# Mutating a nanobody against a CdvA-like coiled coil

The target is a CdvA-like coiled-coil domain-containing protein from the TACK group of archaea.

Target sequence: MSVLNKIKSFFTKLFGTKQSAVGTVVEEKKEMHPLEVKMRELLKEKEIIRAEIENLEKLYDSGSITAMEHDKLMREKINKILEINREIAEIKRQLATEGILV

Starting nanobody: QVKLEESGGGLVQAGGSLRLSCAASGRTFSSLRVGWFRQTPGKERELVAAISRSGRGTHYADSVKGRFTISRDNAKSTVYLQMNSLKPEDTAVYYCAAGKFILDEAYWGPGTQVTVSS

Modelled complex:
Amino acid sequence: MSVLNKIKSFFTKLFGTKQSAVGTVVEEKKEMHPLEVKMRELLKEKEIIRAEIENLEKLYDSGSITAMEHDKLMREKINKILEINREIAEIKRQLATEGILV
Amino acid sequence: QVKLEESGGGLVQAGGSLRLSCAASGRTFSSLRVGWFRQTPGKERELVAAISRSGRGTHYADSVKGRFTISRDNAKSTVYLQMNSLKPEDTAVYYCAAGKFILDEAYWGPGTQVTVSS
């Protein structure tokens, strides 16, 4: 029983009721915004780098690479993730400016 | 579930030292990576230092490298941050955080204030 939801819907659509034919297809666009596509690809890249970090850690723990090699490679991977995170944050800010929820 | 709690913060003069502790309770702490983060008002949290599950692998932000040392004692479920040669720009709330993946921490402590006076 969603009397509260009915009331919220009514106040949200105060100017238009049923006859206003609220576009039930308002969100029927299947195509993603180009920035949303880019953000998804960045998230996939981040997952790959996280897997690489796991492998680096194993190699160091097993003695397969030196502390110096571990430090250099880990720094490169972490910096890449930080760069990706900055890019994602910028994309989210731009999408919010355009009124797109992400 | 893991609960984290920081301690050891406070007021210190520039050039001084502090040692932060991050105590964990709950699940096996040794299965998680731990990082120290810091945040000043109006800015995003930044990674300060990170340590691998075994304690062998470490990483430091350039701004603290050579001055800060992260370590862990898995038997005590505790991670430490030894902060030496402190500068006023190190003033922040320091958080420990833990997770399965670096920069994807799922568990956060409430934070401890560090204030470095000139």

The structures and binding effects described here are all computed, and none has been measured. Residues are numbered sequentially along each chain, without an antibody numbering scheme.

The site is helical and rich in charge. In the starting model, binder R33 (CDR1) and R53 (CDR2) form salt bridges with target E54 and E57, while binder R56 pairs with target D61. In CDR3, F101 and D104 meet target R50, and L103 rests on target I78 and I81. Binder H59 lies against target R75 and I78. This nanobody is the first working design, and each mutant is built from and compared with the working design of the moment.

## 1. R53N and H59W

I'd call R53N with H59W a loser for predicted binding. Asparagine lacks the charge that pairs binder R53 with target E54 and E57, and tryptophan adds bulk where H59 meets target R75 and I78. The mutant cannot be placed reliably, so either change could be responsible.

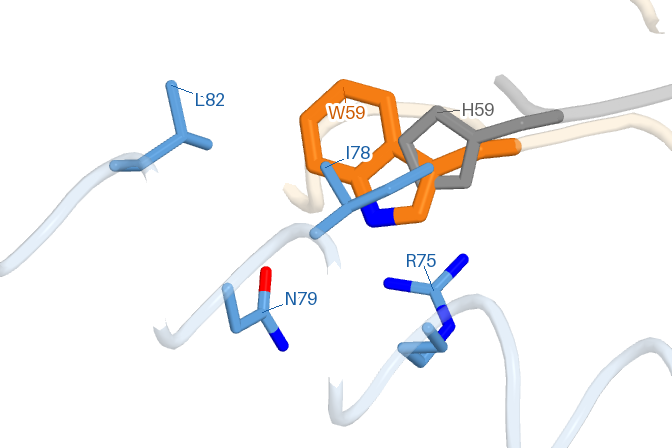
H59W near target R75, I78, N79 and L82, with the old side chain gray, the new one orange and target residues blue. Only one of the repeated predictions is pictured each time, with dashes for its possible hydrogen bonds; only those that persist from model to model count as bonds in the text.

## 2. K100D and E105D

For binding to the target, K100D with E105D is predicted to be beneficial. Neither original CDR3 residue holds a steady contact, but D105 now forms a salt bridge with target R50, and D100 grazes target E54. The new charge pair is a plausible reason, though neither mutation is tested alone. Both enter the working design.

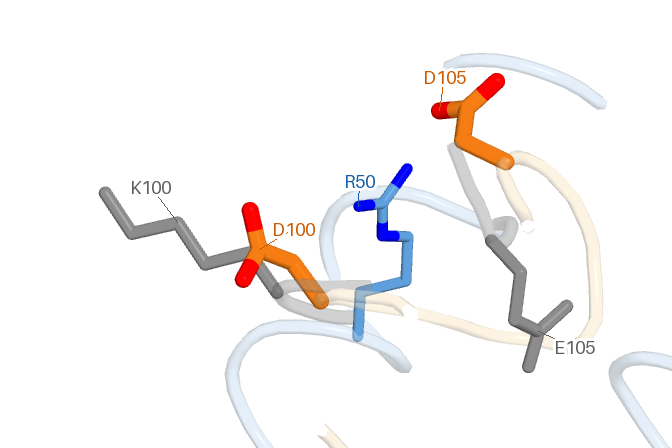
K100D and E105D, shown with target R50.

## 3. F101M and D104Q

Introduce F101M and D104Q and what you get is a steep decline in predicted binding. In the working design, F101 nestles against target R50, I53 and I81, while D104 pairs with target K46 and R50. No dependable pose emerges, perhaps because the loop gives up both a flat ring and a negative charge.

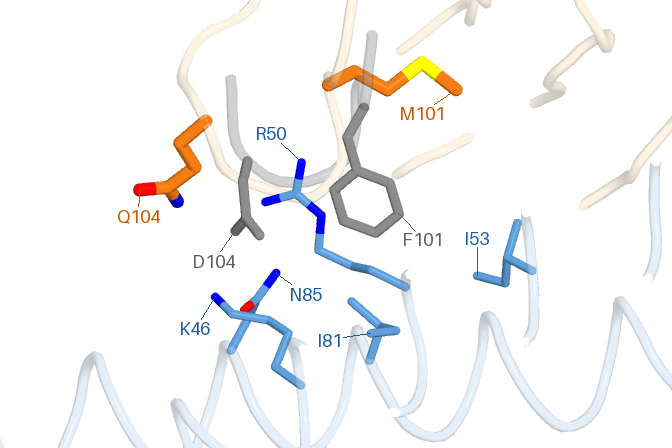
F101M and D104Q overlaid on the earlier pose, beside target K46, R50, I53 and I81.

## 4. S54N and G57M

Honestly, the S54N and G57M mutant looks like a big step backward in modelled binding. Binder S54 hydrogen-bonds to target D61, which N54 only brushes. M57 packs against target Y60 and H70, which glycine hardly reaches, but binder R56 loses its hydrogen bond to the target Y60 backbone. The added packing apparently cannot make up for the lost polar contacts.

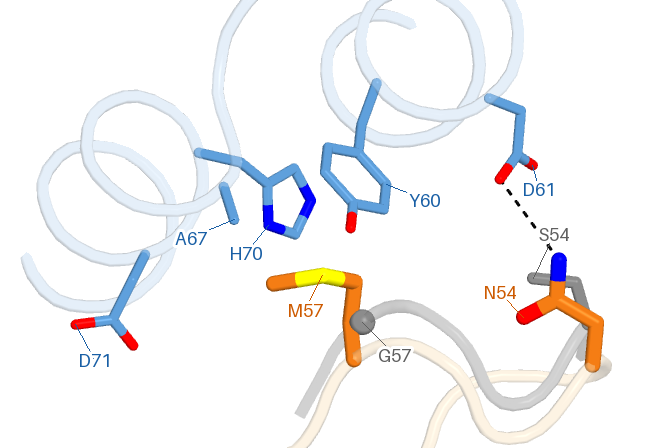
S54N and G57M near target Y60, D61 and H70.

## 5. R33Y and R53H

Predicted binding verdict for R33Y with R53H: much worse. Binder R33 pairs with target E54 and E57, and R53 with E54. Tyrosine is neutral and histidine usually is too, so those glutamates probably lose their positive partners. The model finds no convincing placement for this mutant.

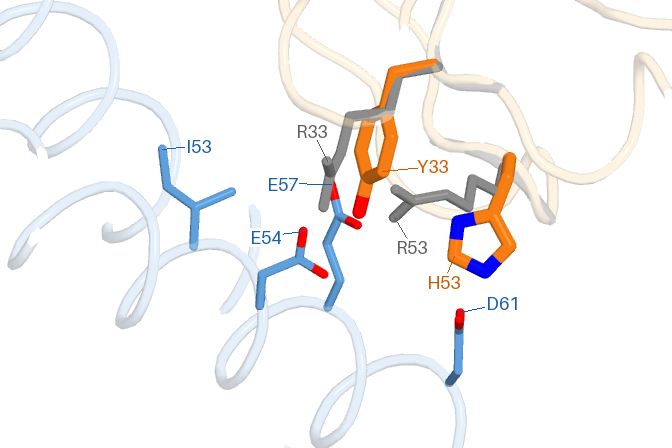
R33Y and R53H overlaid on the earlier pose, with target I53, E54, E57 and D61.

## 6. R33Y and D100R

Carrying R33Y and D100R, the nanobody is expected to bind far more weakly than the working design. It gives up the arginine that bridges target E54 and E57, and gains one at a position that only skims E54. Its pose is uncertain, but a charge moved into CDR3 seems a poor substitute.

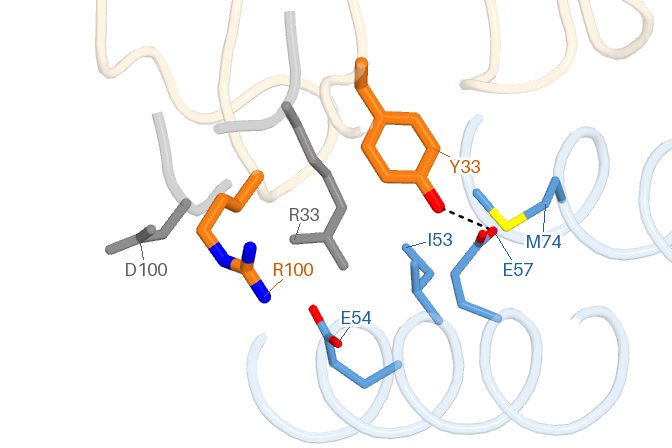
R33Y and D100R near target I53, E54, E57 and M74.

## 7. S52T and S54Q

I'd call S52T with S54Q a heavy loser for computed binding. Binder S52 lightly touches target E57, and S54 hydrogen-bonds to target D61. Both replacements stay polar but take more room. Crowding is a reasonable guess, although there is no trustworthy pose to check it against.

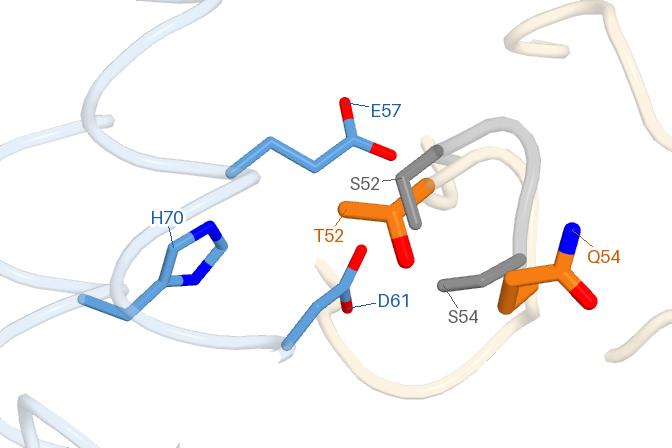
S52T and S54Q beside target E57, D61 and H70.

## 8. V34L and A106P

For binding to the target, V34L with A106P comes out beneficial in the prediction. Neither position has a steady target contact before or after. Elsewhere, binder D105 loses its salt bridge to target R50, and binder D104 comes close to the like-charged target E47, so the contacts don't explain the gain.

Leucine might improve internal packing, or proline might stiffen CDR3. Both join K100D and E105D in the working design.

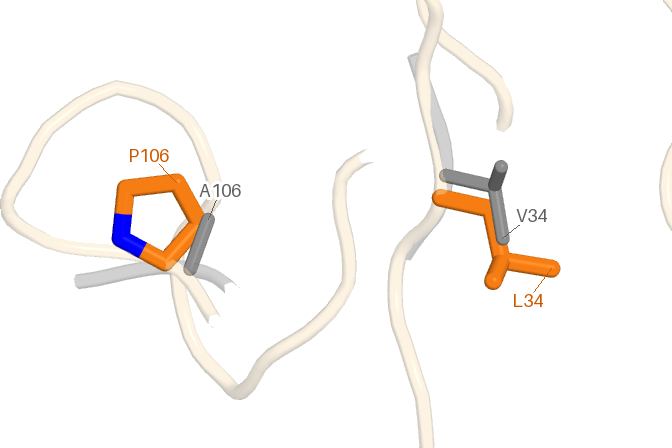
V34L and A106P, with no target residue close enough to draw.

## 9. R33K and S54P

Introduce R33K and S54P and you get a sharp drop in expected binding. K33 keeps the salt bridge to target E57 but not E54, and proline has no hydroxyl to offer target D61. Binder R53 also lets go of E54, while R56 gains a bridge to E57 and loses its backbone hydrogen bond with target Y60. Keeping the positive charge does not preserve this network.

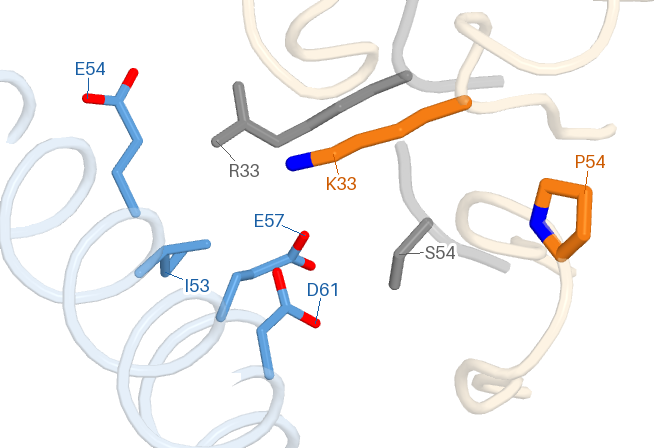
R33K and S54P near target E54, E57 and D61.

## 10. R56T and D105T

Honestly, the R56T and D105T mutant looks like a major setback for predicted binding. Binder R56 lies against target Y60 and D61, hydrogen-bonding to the backbone of the first and pairing with the charge of the second. Short, neutral threonine is unlikely to do all that. With D105 now lacking a steady contact, R56T is the likelier culprit, though the mutant's pose is unresolved.

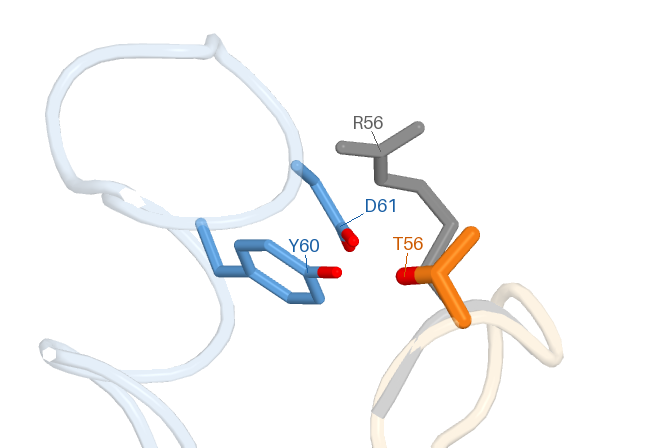
R56T overlaid on the earlier pose, next to target Y60 and D61.

## 11. S52Y and L103A

Computed binding verdict for S52Y with L103A: greatly worsened. Binder S52 now sits snugly against target E57, while L103 covers target I78 and I81 and hydrogen-bonds through its backbone to target N85. No reliable complex forms in the model. Tyrosine may crowd the first spot, and alanine may leave the hydrophobic patch bare.

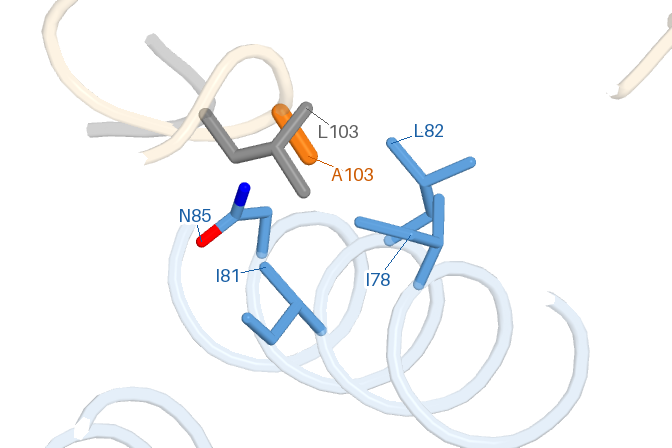
L103A facing target I78, I81, L82 and N85.

## 12. F101Y and L103Y

Carrying F101Y and L103Y, the nanobody is predicted to be a weaker binder than the working design. Y101 keeps target R50 but loses I53 and I81. Y103 keeps target I78 and the backbone bond to N85, but also loses I81. These isoleucines seem to prefer purely nonpolar partners. Binder D104 moves clear of target E47, evidently without offsetting the loss.

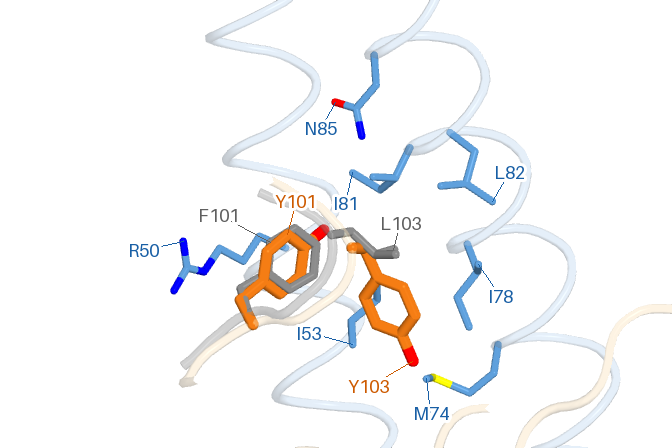
F101Y and L103Y among target R50, I53, I78, I81 and N85.

## 13. R33Y and G57W

I'd call R33Y with G57W a loser by a wide margin for modelled binding. The charge facing target E54 and E57 goes again, and the largest side chain replaces a glycine at the edge of target Y60 and H70. The pose is too uncertain to tell lost attraction from excess bulk.

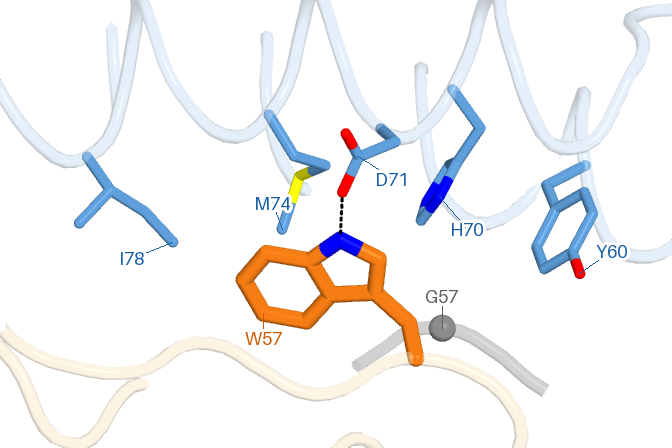
G57W near target Y60, H70, D71 and M74.

## 14. R33T and R53S

For binding to the target, R33T with R53S is predicted to be very harmful. These small, neutral side chains have neither the reach nor the charge that the arginines bring to target E54 and E57. The mutant has no clear placement, much like mutant 5 with its rings, which suggests that losing the arginines is the shared problem.

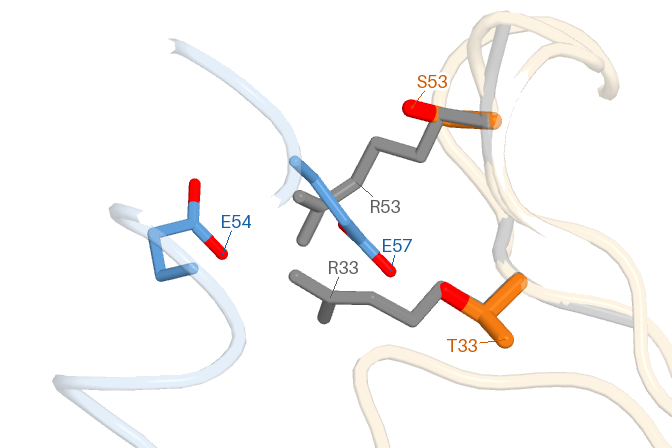
R33T and R53S overlaid on the earlier pose, with target E54 and E57.

## 15. F101Y and D104P

Introduce F101Y and D104P and the result is a large fall in computed binding. Tyrosine adds a hydroxyl to the ring that meets target R50, I53 and I81. Proline removes a charge awkwardly close to target E47, but that same charge pairs with target K46. It may also distort CDR3, though no firm pose confirms this.

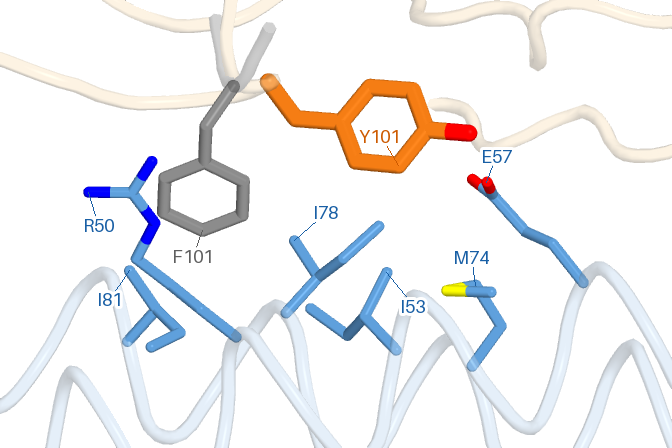
F101Y overlaid on the earlier pose, near target R50, I53 and I81.

## 16. R33Y and D105Y

Honestly, the R33Y and D105Y mutant looks like a long step backward in predicted binding. Y33 hydrogen-bonds to target E54 in place of arginine's salt bridges, and position 105 still has no steady partner. The pose shifts, bringing binder I102, L103 and D104 against target I78, L82 and R50, while binder S54 and R56 lose their hydrogen bonds. Extra CDR3 packing seems a poor trade.

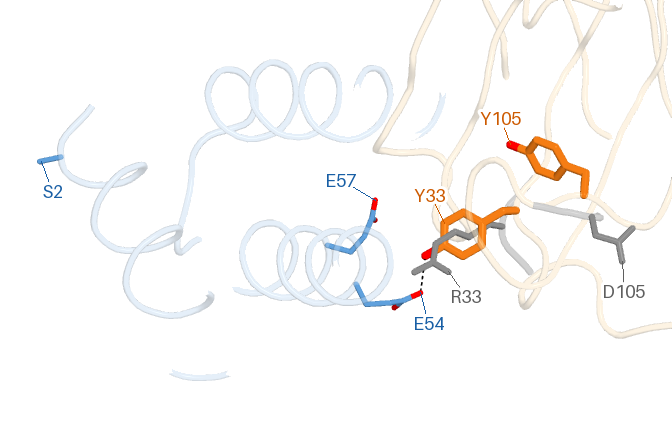
R33Y and D105Y, shown with target S2, E54 and E57.

## 17. S52L and D105F

Modelled binding verdict for S52L with D105F: far worse. L52 keeps serine's contact with target E57 and adds M74, while F105, like D105, finds no lasting contact. The nanobody shifts, and its R53 and R56 gain bridges to target D61 and D71. However, R33 and R53 both lose target E54, and S54 loses its hydrogen bond to D61. Bulk at position 52 may be displacing the loop.

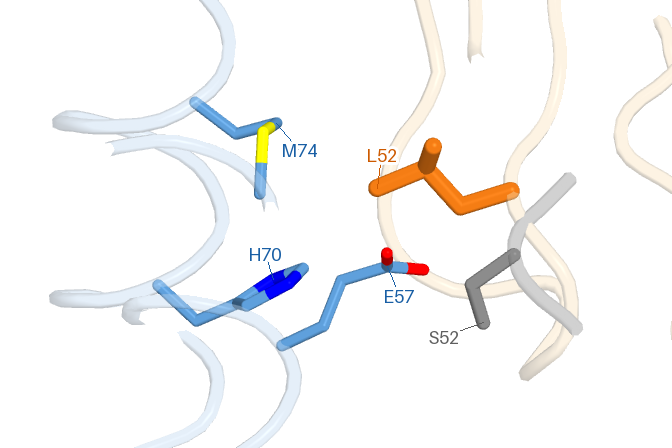
S52L beside target E57, H70 and M74.

## What this target wants

The best design overall is mutant 8, which carries V34L, K100D, E105D and A106P. It is predicted to bind far better than the starting nanobody, with moderate confidence in its interface.

Final sequence: QVKLEESGGGLVQAGGSLRLSCAASGRTFSSLRLGWFRQTPGKERELVAAISRSGRGTHYADSVKGRFTISRDNAKSTVYLQMNSLKPEDTAVYYCAAGDFILDDPYWGPGTQVTVSS

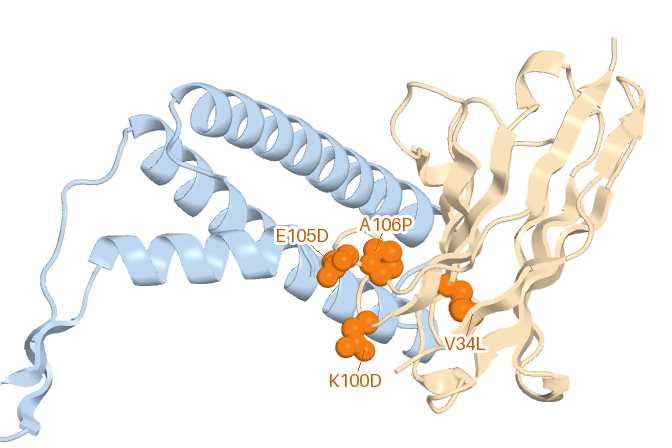
The final complex, with the target pale blue, the binder pale orange and the side chains changed from the start as orange spheres.

The predictions favor arginines at binder positions 33, 53 and 56, where long, positive side chains meet target E54, E57 and D61. Around them they favor small residues: S52, the hydrogen-bonding S54, and G57. Binder H59, D62 and the backbone of binder Y60 engage target R75, though their individual contributions are untested.

In CDR3, the predictions favor nonpolar F101 and L103 over target I53, I78 and I81, with acidic D104 beside target K46. The gains come in pairs, D100 with D105 and L34 with P106, all at positions that start without steady target contacts.

The models argue against replacing the arginines, enlarging the small CDR2 residues, or making the hydrophobic pair smaller or more polar. Because every mutant changes two residues, these preferences for single positions remain inferences.